The starting design is a nanobody modelled against a bacterial addiction module antitoxin, with its three CDR loops and part of its framework resting on a largely helical surface.

Target sequence: MTAPSKTFDFQDRDNLLRDPEQASIYLAECLEDGDMELFQEALRNVAKAQIGGVRAVAEQAHLSRENLYRALSKNGKPQLETVSKMLSALGLKFTVTPAHR

Starting nanobody: DVQLVESGGGLVQPGGSLRLSCAASGFTFDDADVGWFRQAPGKEREFIGAIDPIGVLTWYAYSEKGRFTISRDNSKNTLYLQMNSLRPEDTAVYYCAAREEGERTGDTTDYWGQGTLVTVSS

Here is the predicted structure of the unmutated complex.
């Protein structure tokens, strides 16, 4: 019928990105191409999906909202430390593996 | 103002394939989750799957295992649904839909297309 009370419409997108394992796969896909701007957009999407949104991520990462918002903007060029703090707030961490391809 | 226009529907034989398109206008397409739904006669509208704004994350209804593929082309403001191995029970009106990604303050807006009919029959 017509009523949008179907709460399952587009459901689970935020829930998918709240799961650290799914978020890690999503972010890793963006890094496969070496496109850091895409990675930053993906990180913004993950942060926005969290309960409490970007504000909650900033609090968890011990960053000001201004710094986190700037870092996640299209033109942002965050320092590696800033990205590491955001990942930790999301339950994630960097890892380094050999590049065989 | 906002428009989602589906195309590509029609009559197809069982086992066939069909690609639906959805042309979007009037909103920022590449900031929105977009997806496909369908409604068979006498049934509730059913979620098929969706794709995130940057085209990296897709998710599908459990029942659509591997026969359907969603993609988007943000340069053309177009969403696609590739349907393979079609069956008579896939007969339905297919709708594209968009959810504009706003702040995580509860401000979301859903847009719906008019639908395109897909009939799978001998």
């Amino acid at each position: 019928m017509t009523a949008p009370s179907k709460t399952f419409d587009f459901q689970d997108r935020d829930n998918l990105l709240r799961d650290p394992e799914q978020a890690s796969i999503y972010l890793a896909e963006c890094l496969e191409d070496g496109d850091m701007e895409l990675f930053q957009e993906a990180l913004r999407n993950v942060a926005k999906a969290q309960i409490g949104g970007v504000r909650a991520v900033a609090e968890q990462a011990h960053l000001s909202r201004e710094n986190l918002y700037r870092a996640l903007s299209k033109n942002g060029k965050p320092q590696l430390e800033t990205v590491s703090k955001m990942l930790s707030a999301l339950g994630l961490k960097f890892t380094v593996t050999p590049a065989h391809r | 103002d906002v428009q989602l226009v589906e195309s590509g529907g029609g009559l197809v034989q069982p086992g066939g394939s069909l690609r639906l398109s959805c042309a979007a206008s009037g909103f920022t397409f590449d900031d929105a989750d977009v997806g496909w739904f369908r409604q068979a006669p006498g049934k509730e509208r059913e979620f098929i799957g969706a794709i995130d704004p940057i085209g990296v994350l897709t998710w599908y209804a459990y029942s659509e295992k591997g026969r359907f593929t969603i993609s988007r082309d943000n340069s053309k403001n177009t969403l696609y649904l590739q349907m393979n191995s079609l069956r008579p029970e896939d007969t339905a009106v297919y709708y594209c839909a968009a959810r504009e990604e706003g702040e995580r303050t509860g401000d979301t807006t859903d847009y719906w297309g008019q639908g395109t009919l897909v009939t799978v029959s001998s």

Residues are numbered sequentially along each chain, not by an antibody scheme. Binder D33, F37, A50 and R99 gather around target F10, while binder D33 and E101 form salt bridges with target R13. In CDR2, D52 hydrogen-bonds to target Y26, and I54, V56 and L57 lie against the same tyrosine. All structures and binding effects here are computed estimates that only experiments could confirm. Each candidate is compared with the working design, meaning the best so far.

Binder V34 in CDR1 and A98 in CDR3 only graze target F10. If the starting design acquires V34P and A98T, which way would binding move?

Prediction: Downward, most likely. No reliable binding pose emerges, and the pair is dropped. Proline removes a backbone hydrogen-bond donor and may distort the base of CDR1, though either mutation could be responsible.

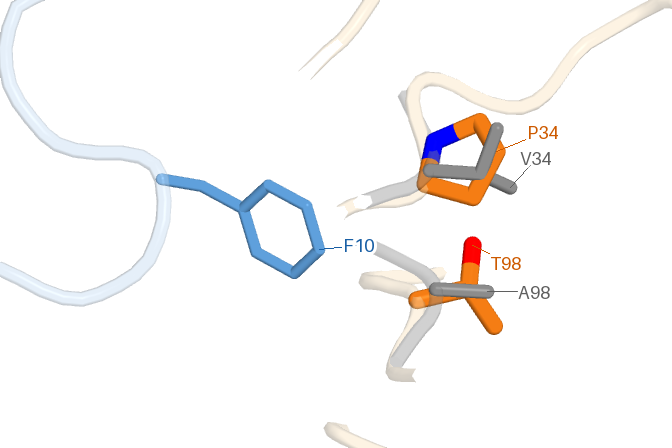
V34P and A98T near target F10, overlaid on the earlier pose, with old side chains gray, new ones orange and target residues blue. In every panel, a dashed line is a polar contact in that particular model; the text counts only contacts that most of the models share.

Binder E101 in CDR3 forms a salt bridge with target R13. Is the E101I candidate expected to keep, gain or lose binding?

Prediction: Likely to gain binding, so E101I enters the working design. I101 rests against target K48, whose long hydrocarbon stem may suit a nonpolar partner. Binder D30 and D31 also gain salt bridges to target K74 and R44 respectively, and binder R99 gains a hydrogen bond to the backbone of target F10. The benefit may therefore be spread across the interface.

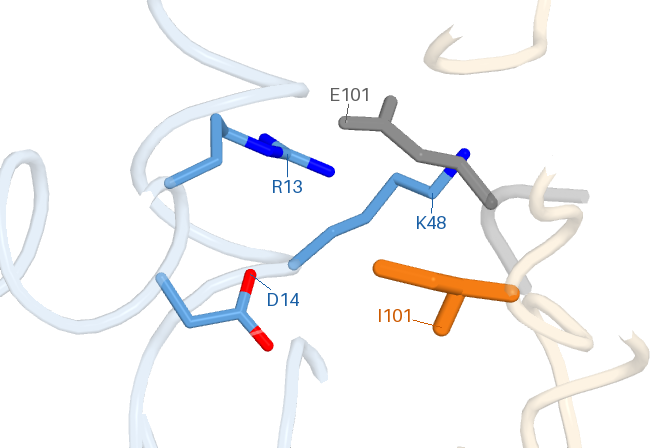
E101I with target R13, D14 and K48, the old binder overlaid on the new pose.

Binder I101 touches target K48, while binder E103 forms a salt bridge with target R44 and a backbone hydrogen bond to Y69. What do I101Y and E103N mean for target engagement?

Prediction: Probably weaker engagement, so neither is kept. Y101 hydrogen-bonds to target R13, but N103 hardly reaches target R44 or K48. Binder D31 also loses its bridge to R44, and leaving that arginine without either acidic partner may be the cost.

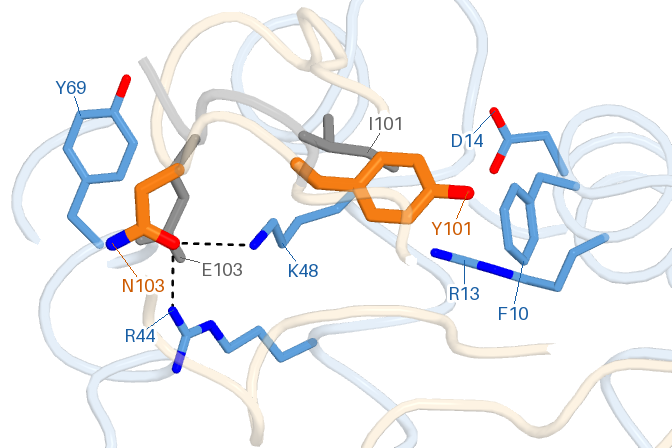
I101Y and E103N with target R13, R44, K48 and Y69.

Binder D31 in CDR1 pairs with target R44 but lies near the like-charged E41. Binder W59 in CDR2 covers target F8, F10, R13 and L16 and hydrogen-bonds to the D9 backbone. Are D31T and W59Y a help, a hindrance, or neither?

Prediction: A hindrance, and the working design stands. The candidate cannot be placed on the target with confidence. Losing a charge and shrinking a broad aromatic ring are both plausible causes.

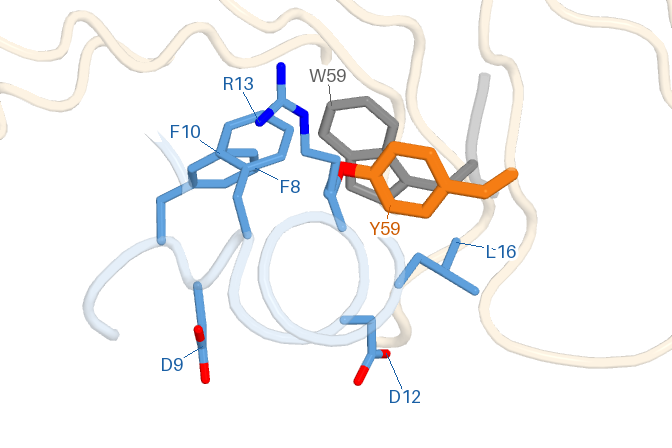
W59Y with target F8, D9, F10, R13 and L16.

Binder R99 in CDR3 lies against target F10, bonds to its backbone and forms a salt bridge with D14, although the target's positive R13 is close. Does R99Q make a better or a worse binder?

Prediction: A worse binder, with no dependable pose, so R99 stays. Glutamine would relieve the repulsion from R13, but pairing with D14 seems to be worth more.

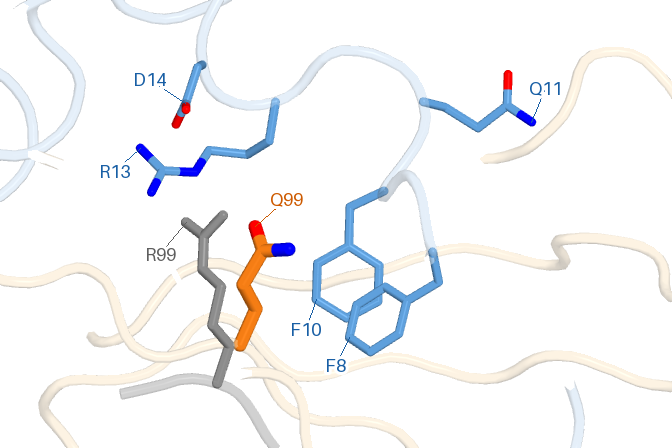
R99Q with target F10, R13 and D14.

Binder R104 in CDR3 hydrogen-bonds through its backbone to target R65. If the working design acquires R104I, where would binding go?

Prediction: Probably nowhere, and the mutation is not adopted. I104 settles against target Y69, while binder E103 loses its backbone bond to that tyrosine. The two changes may offset each other.

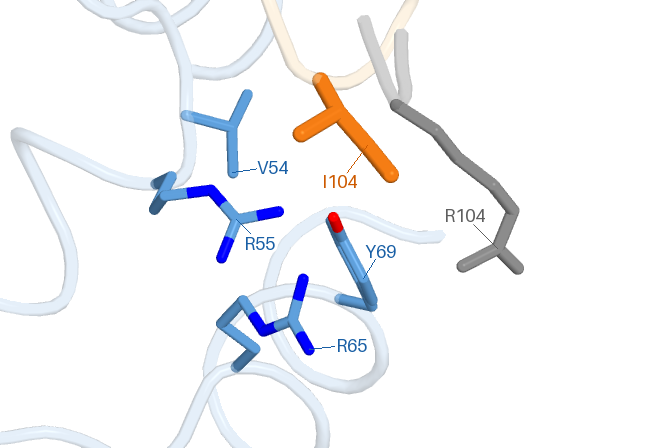
R104I with target V54, R55, R65 and Y69.

Binder A98 brushes target F10, and binder E103 contacts target R44 and Y69. Should a candidate with A98L and E103T keep, gain or lose binding?

Prediction: Likely to keep it, leaving the working design unchanged. L98 finds no lasting contact, and T103 trades the salt bridge for packing against target V54 and Y69. Other contacts come and go, apparently in rough balance.

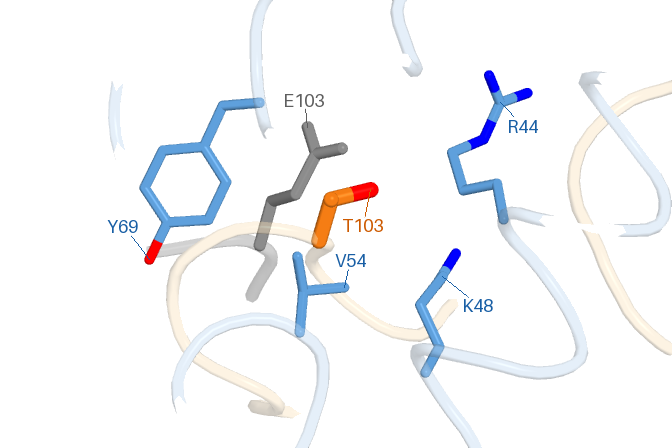
E103T with target R44, K48, V54 and Y69.

Binder G35 in CDR1 sits at the edge of target F10, and binder D52 hydrogen-bonds to target Y26. What follows for engagement from G35S and D52E?

Prediction: Probably weaker engagement, so both are set aside. S35 still only skims F10 and E52 keeps the Y26 bond, but the pose shifts. Binder D33 and A50 come away from target F10, and binder D30 loses target K74. Added bulk at either position may push the nanobody out of register.

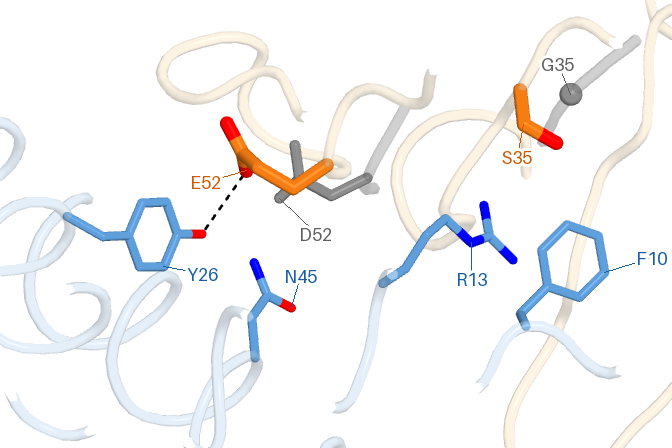
G35S and D52E with target F10, R13, Y26 and N45.

Binder L57 in CDR2 nestles among target R13, L16, L17 and Y26, while binder R99 holds target F10 and D14. What is the verdict on L57S with R99N: help, hindrance, or neither?

Prediction: A hindrance, and neither carries forward. No convincing pose is found. Serine probably leaves a hydrophobic patch uncovered and asparagine cannot form the salt bridge, but their separate costs are unknown.

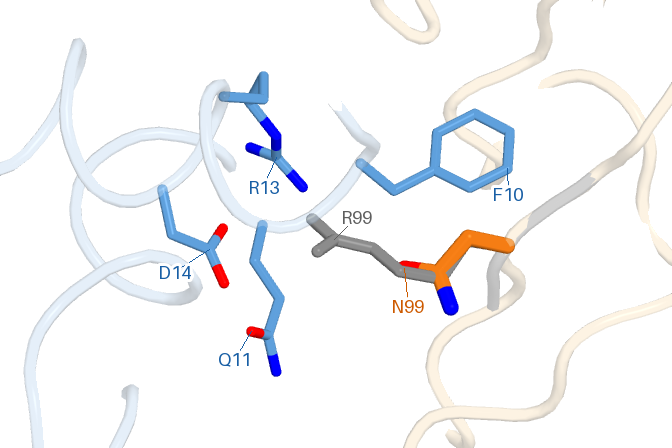
R99N with target F10, R13 and D14, overlaid on the earlier pose.

Binder D110 in CDR3 makes only glancing contact with target F10. Would D110E leave the binder better or worse?

Prediction: A better binder, and the new working design. E110 is just as marginal against F10, while binder E103 loses its contacts with target Y69 and binder R104 its bond to target R65. These contacts do not explain the gain.

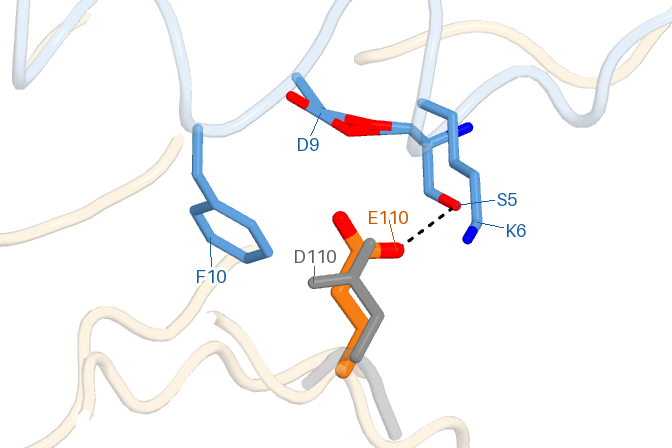
D110E with target S5, K6, D9 and F10.

Binder A50 in CDR2 sits against target F10. Supposing the working design takes on A50F, which direction would binding move?

Prediction: Downward, most likely, so alanine remains. F50 meets target F8 and R13 instead, and binder W59 loses its packing against target F10 and R13. The large ring seems to crowd a space that a methyl group fits.

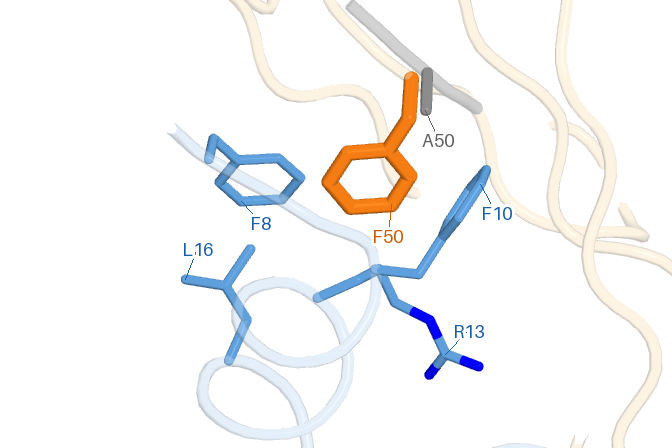
A50F with target F8, F10, R13 and L16.

Binder D31 forms a salt bridge with target R44. Is D31W expected to keep, gain or lose binding?

Prediction: Likely to lose binding, and it is not retained. W31 leans on target K74, which apparently does not repay the loss of a negative charge beside this basic patch.

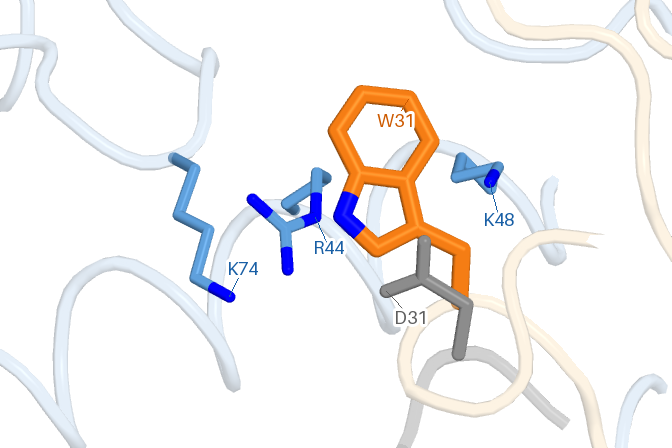
D31W with target R44, K48 and K74.

Binder R99 still touches target F10 and pairs with D14. How would R99Y affect engagement?

Prediction: Probably much weaker engagement, so arginine stays. Y99 keeps contact with F10 but has no bridge to D14. Binder D31 and R104 lose their bridges to target R44 and E66, and binder W59 leaves F10. As with glutamine and asparagine, the missing positive charge is a likely factor.

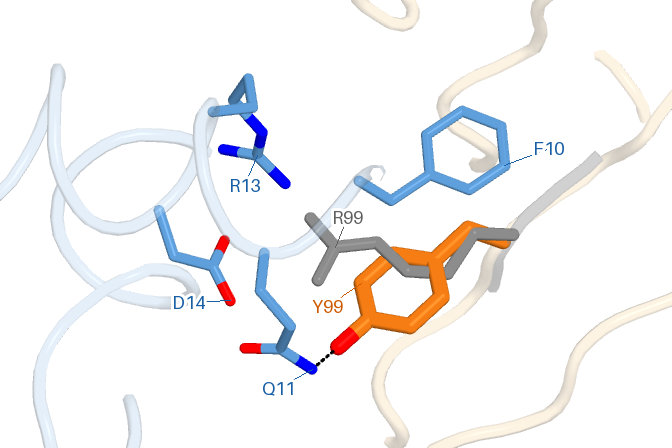
R99Y with target F10, Q11, R13 and D14.

Binder D52 both touches target Y26 and hydrogen-bonds to it. Does D52A help binding, hinder it, or do neither?

Prediction: A major hindrance, and the candidate is discarded. Its placement on the target is uncertain. Alanine's side chain cannot accept a hydrogen bond, which suggests that this polar link helps anchor CDR2.

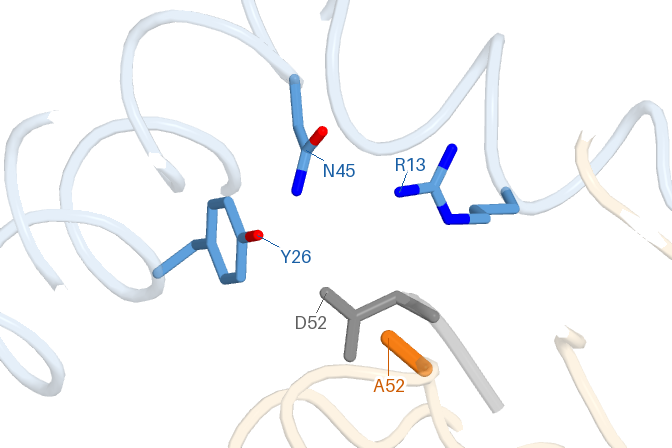
D52A with target R13, Y26 and N45.

Binder D31 and E103 each form a salt bridge with target R44. Do D31E and E103L together yield a better or a worse binder?

Prediction: A better binder, and both join the working design. E31 switches its bridge to target K74, while L103 tucks among target R44, K48, Y69 and L72. Leucine plausibly suits this mix of nonpolar side chains and long hydrocarbon stems, although neither mutation is tested alone.

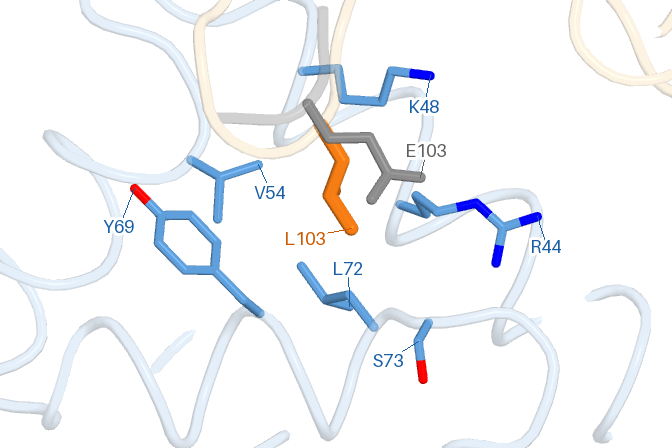
E103L with target R44, K48, Y69 and L72.

Binder D52 retains its hydrogen bond to target Y26. Were the working design to acquire D52S, which way would binding go?

Prediction: Sharply downward, most likely, so aspartate is kept. S52 scarcely reaches Y26, and binder L57 loses contact with target L16. Serine can form hydrogen bonds, but it seems to lack the reach or charge needed here.

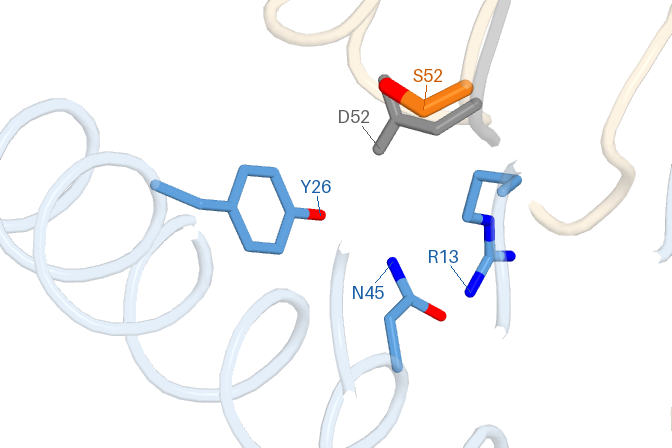
D52S with target R13, Y26 and N45.

Binder E31 pairs with target K74, and binder E110 lightly touches target F10. Would E31D with E110R keep, gain or lose binding?

Prediction: Likely to gain binding, and both are adopted. The restored D31 bridges to target R44 and K48 while still touching K74. R110 forms a salt bridge with target D9 and lies against F10. A positive charge beside D9 is an appealing explanation, but either mutation may contribute.

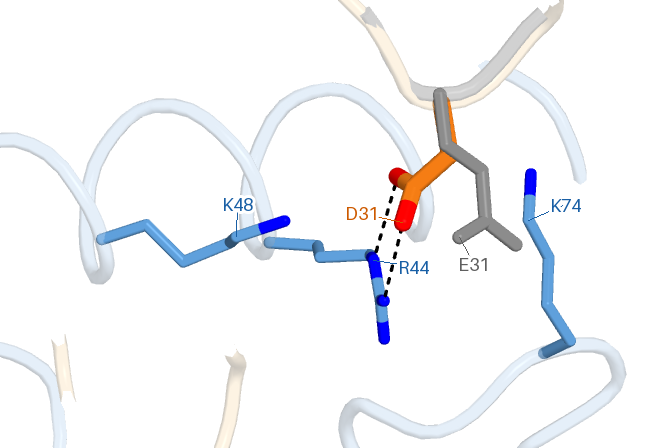
E31D with target R44, K48 and K74.

Binder D33 in CDR1 touches target F10 and forms a salt bridge with R13. What is the consequence of D33I for engagement?

Prediction: Probably far weaker engagement, so D33 stays. I33 preserves the F10 contact but cannot pair with R13, and binder D31 exchanges its bridge to target K48 for one to K74. New framework contacts with target F8 and F10 apparently cannot make up for the lost charge pair.

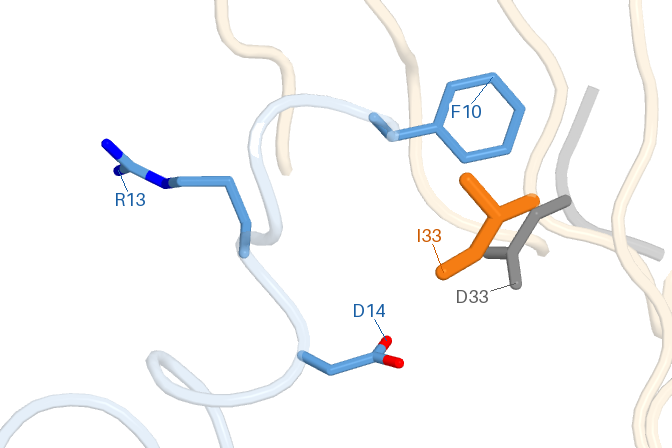
D33I with target F10, R13 and D14.

The best design overall differs from the start by E101I, E103L and D110R, all in CDR3. It is predicted to bind far better than the starting nanobody, and its interface is modelled with confidence.

Final nanobody: DVQLVESGGGLVQPGGSLRLSCAASGFTFDDADVGWFRQAPGKEREFIGAIDPIGVLTWYAYSEKGRFTISRDNSKNTLYLQMNSLRPEDTAVYYCAAREIGLRTGDTTRYWGQGTLVTVSS

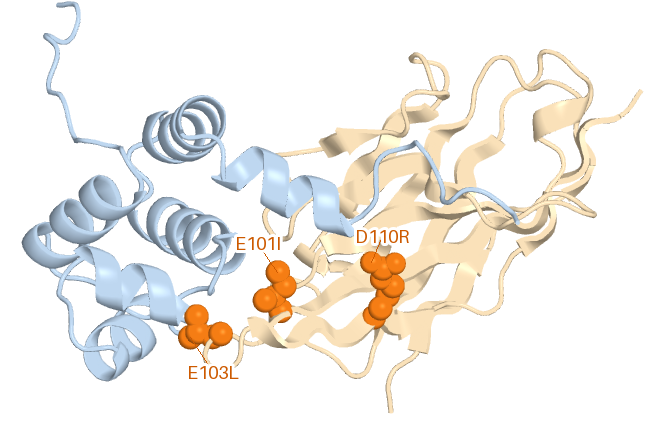
The final complex, with the target pale blue, the binder pale orange and side chains that differ from the start as orange spheres.

What does this target want from a binder? The predictions favor close packing around its F10 and Y26, supported by well-placed charges. Around F10, they favor a small A50 and the aromatic F37 and W59, with an acidic D33 facing target R13 and a basic R99 facing target D14. At Y26, they favor aspartate at binder position 52, flanked by the nonpolar I54, V56 and L57.

Along the target's R44, K48 and K74, the modelled preference is for acids at binder positions 30 and 31 and an aliphatic residue at 101. Leucine at 103 and arginine at 110, the latter facing target D9, also fit, though their support comes from paired mutations. The predictions argue most strongly against removing the charge at binder positions 33, 52 or 99, and they also discourage large aromatic rings at 31 and 50.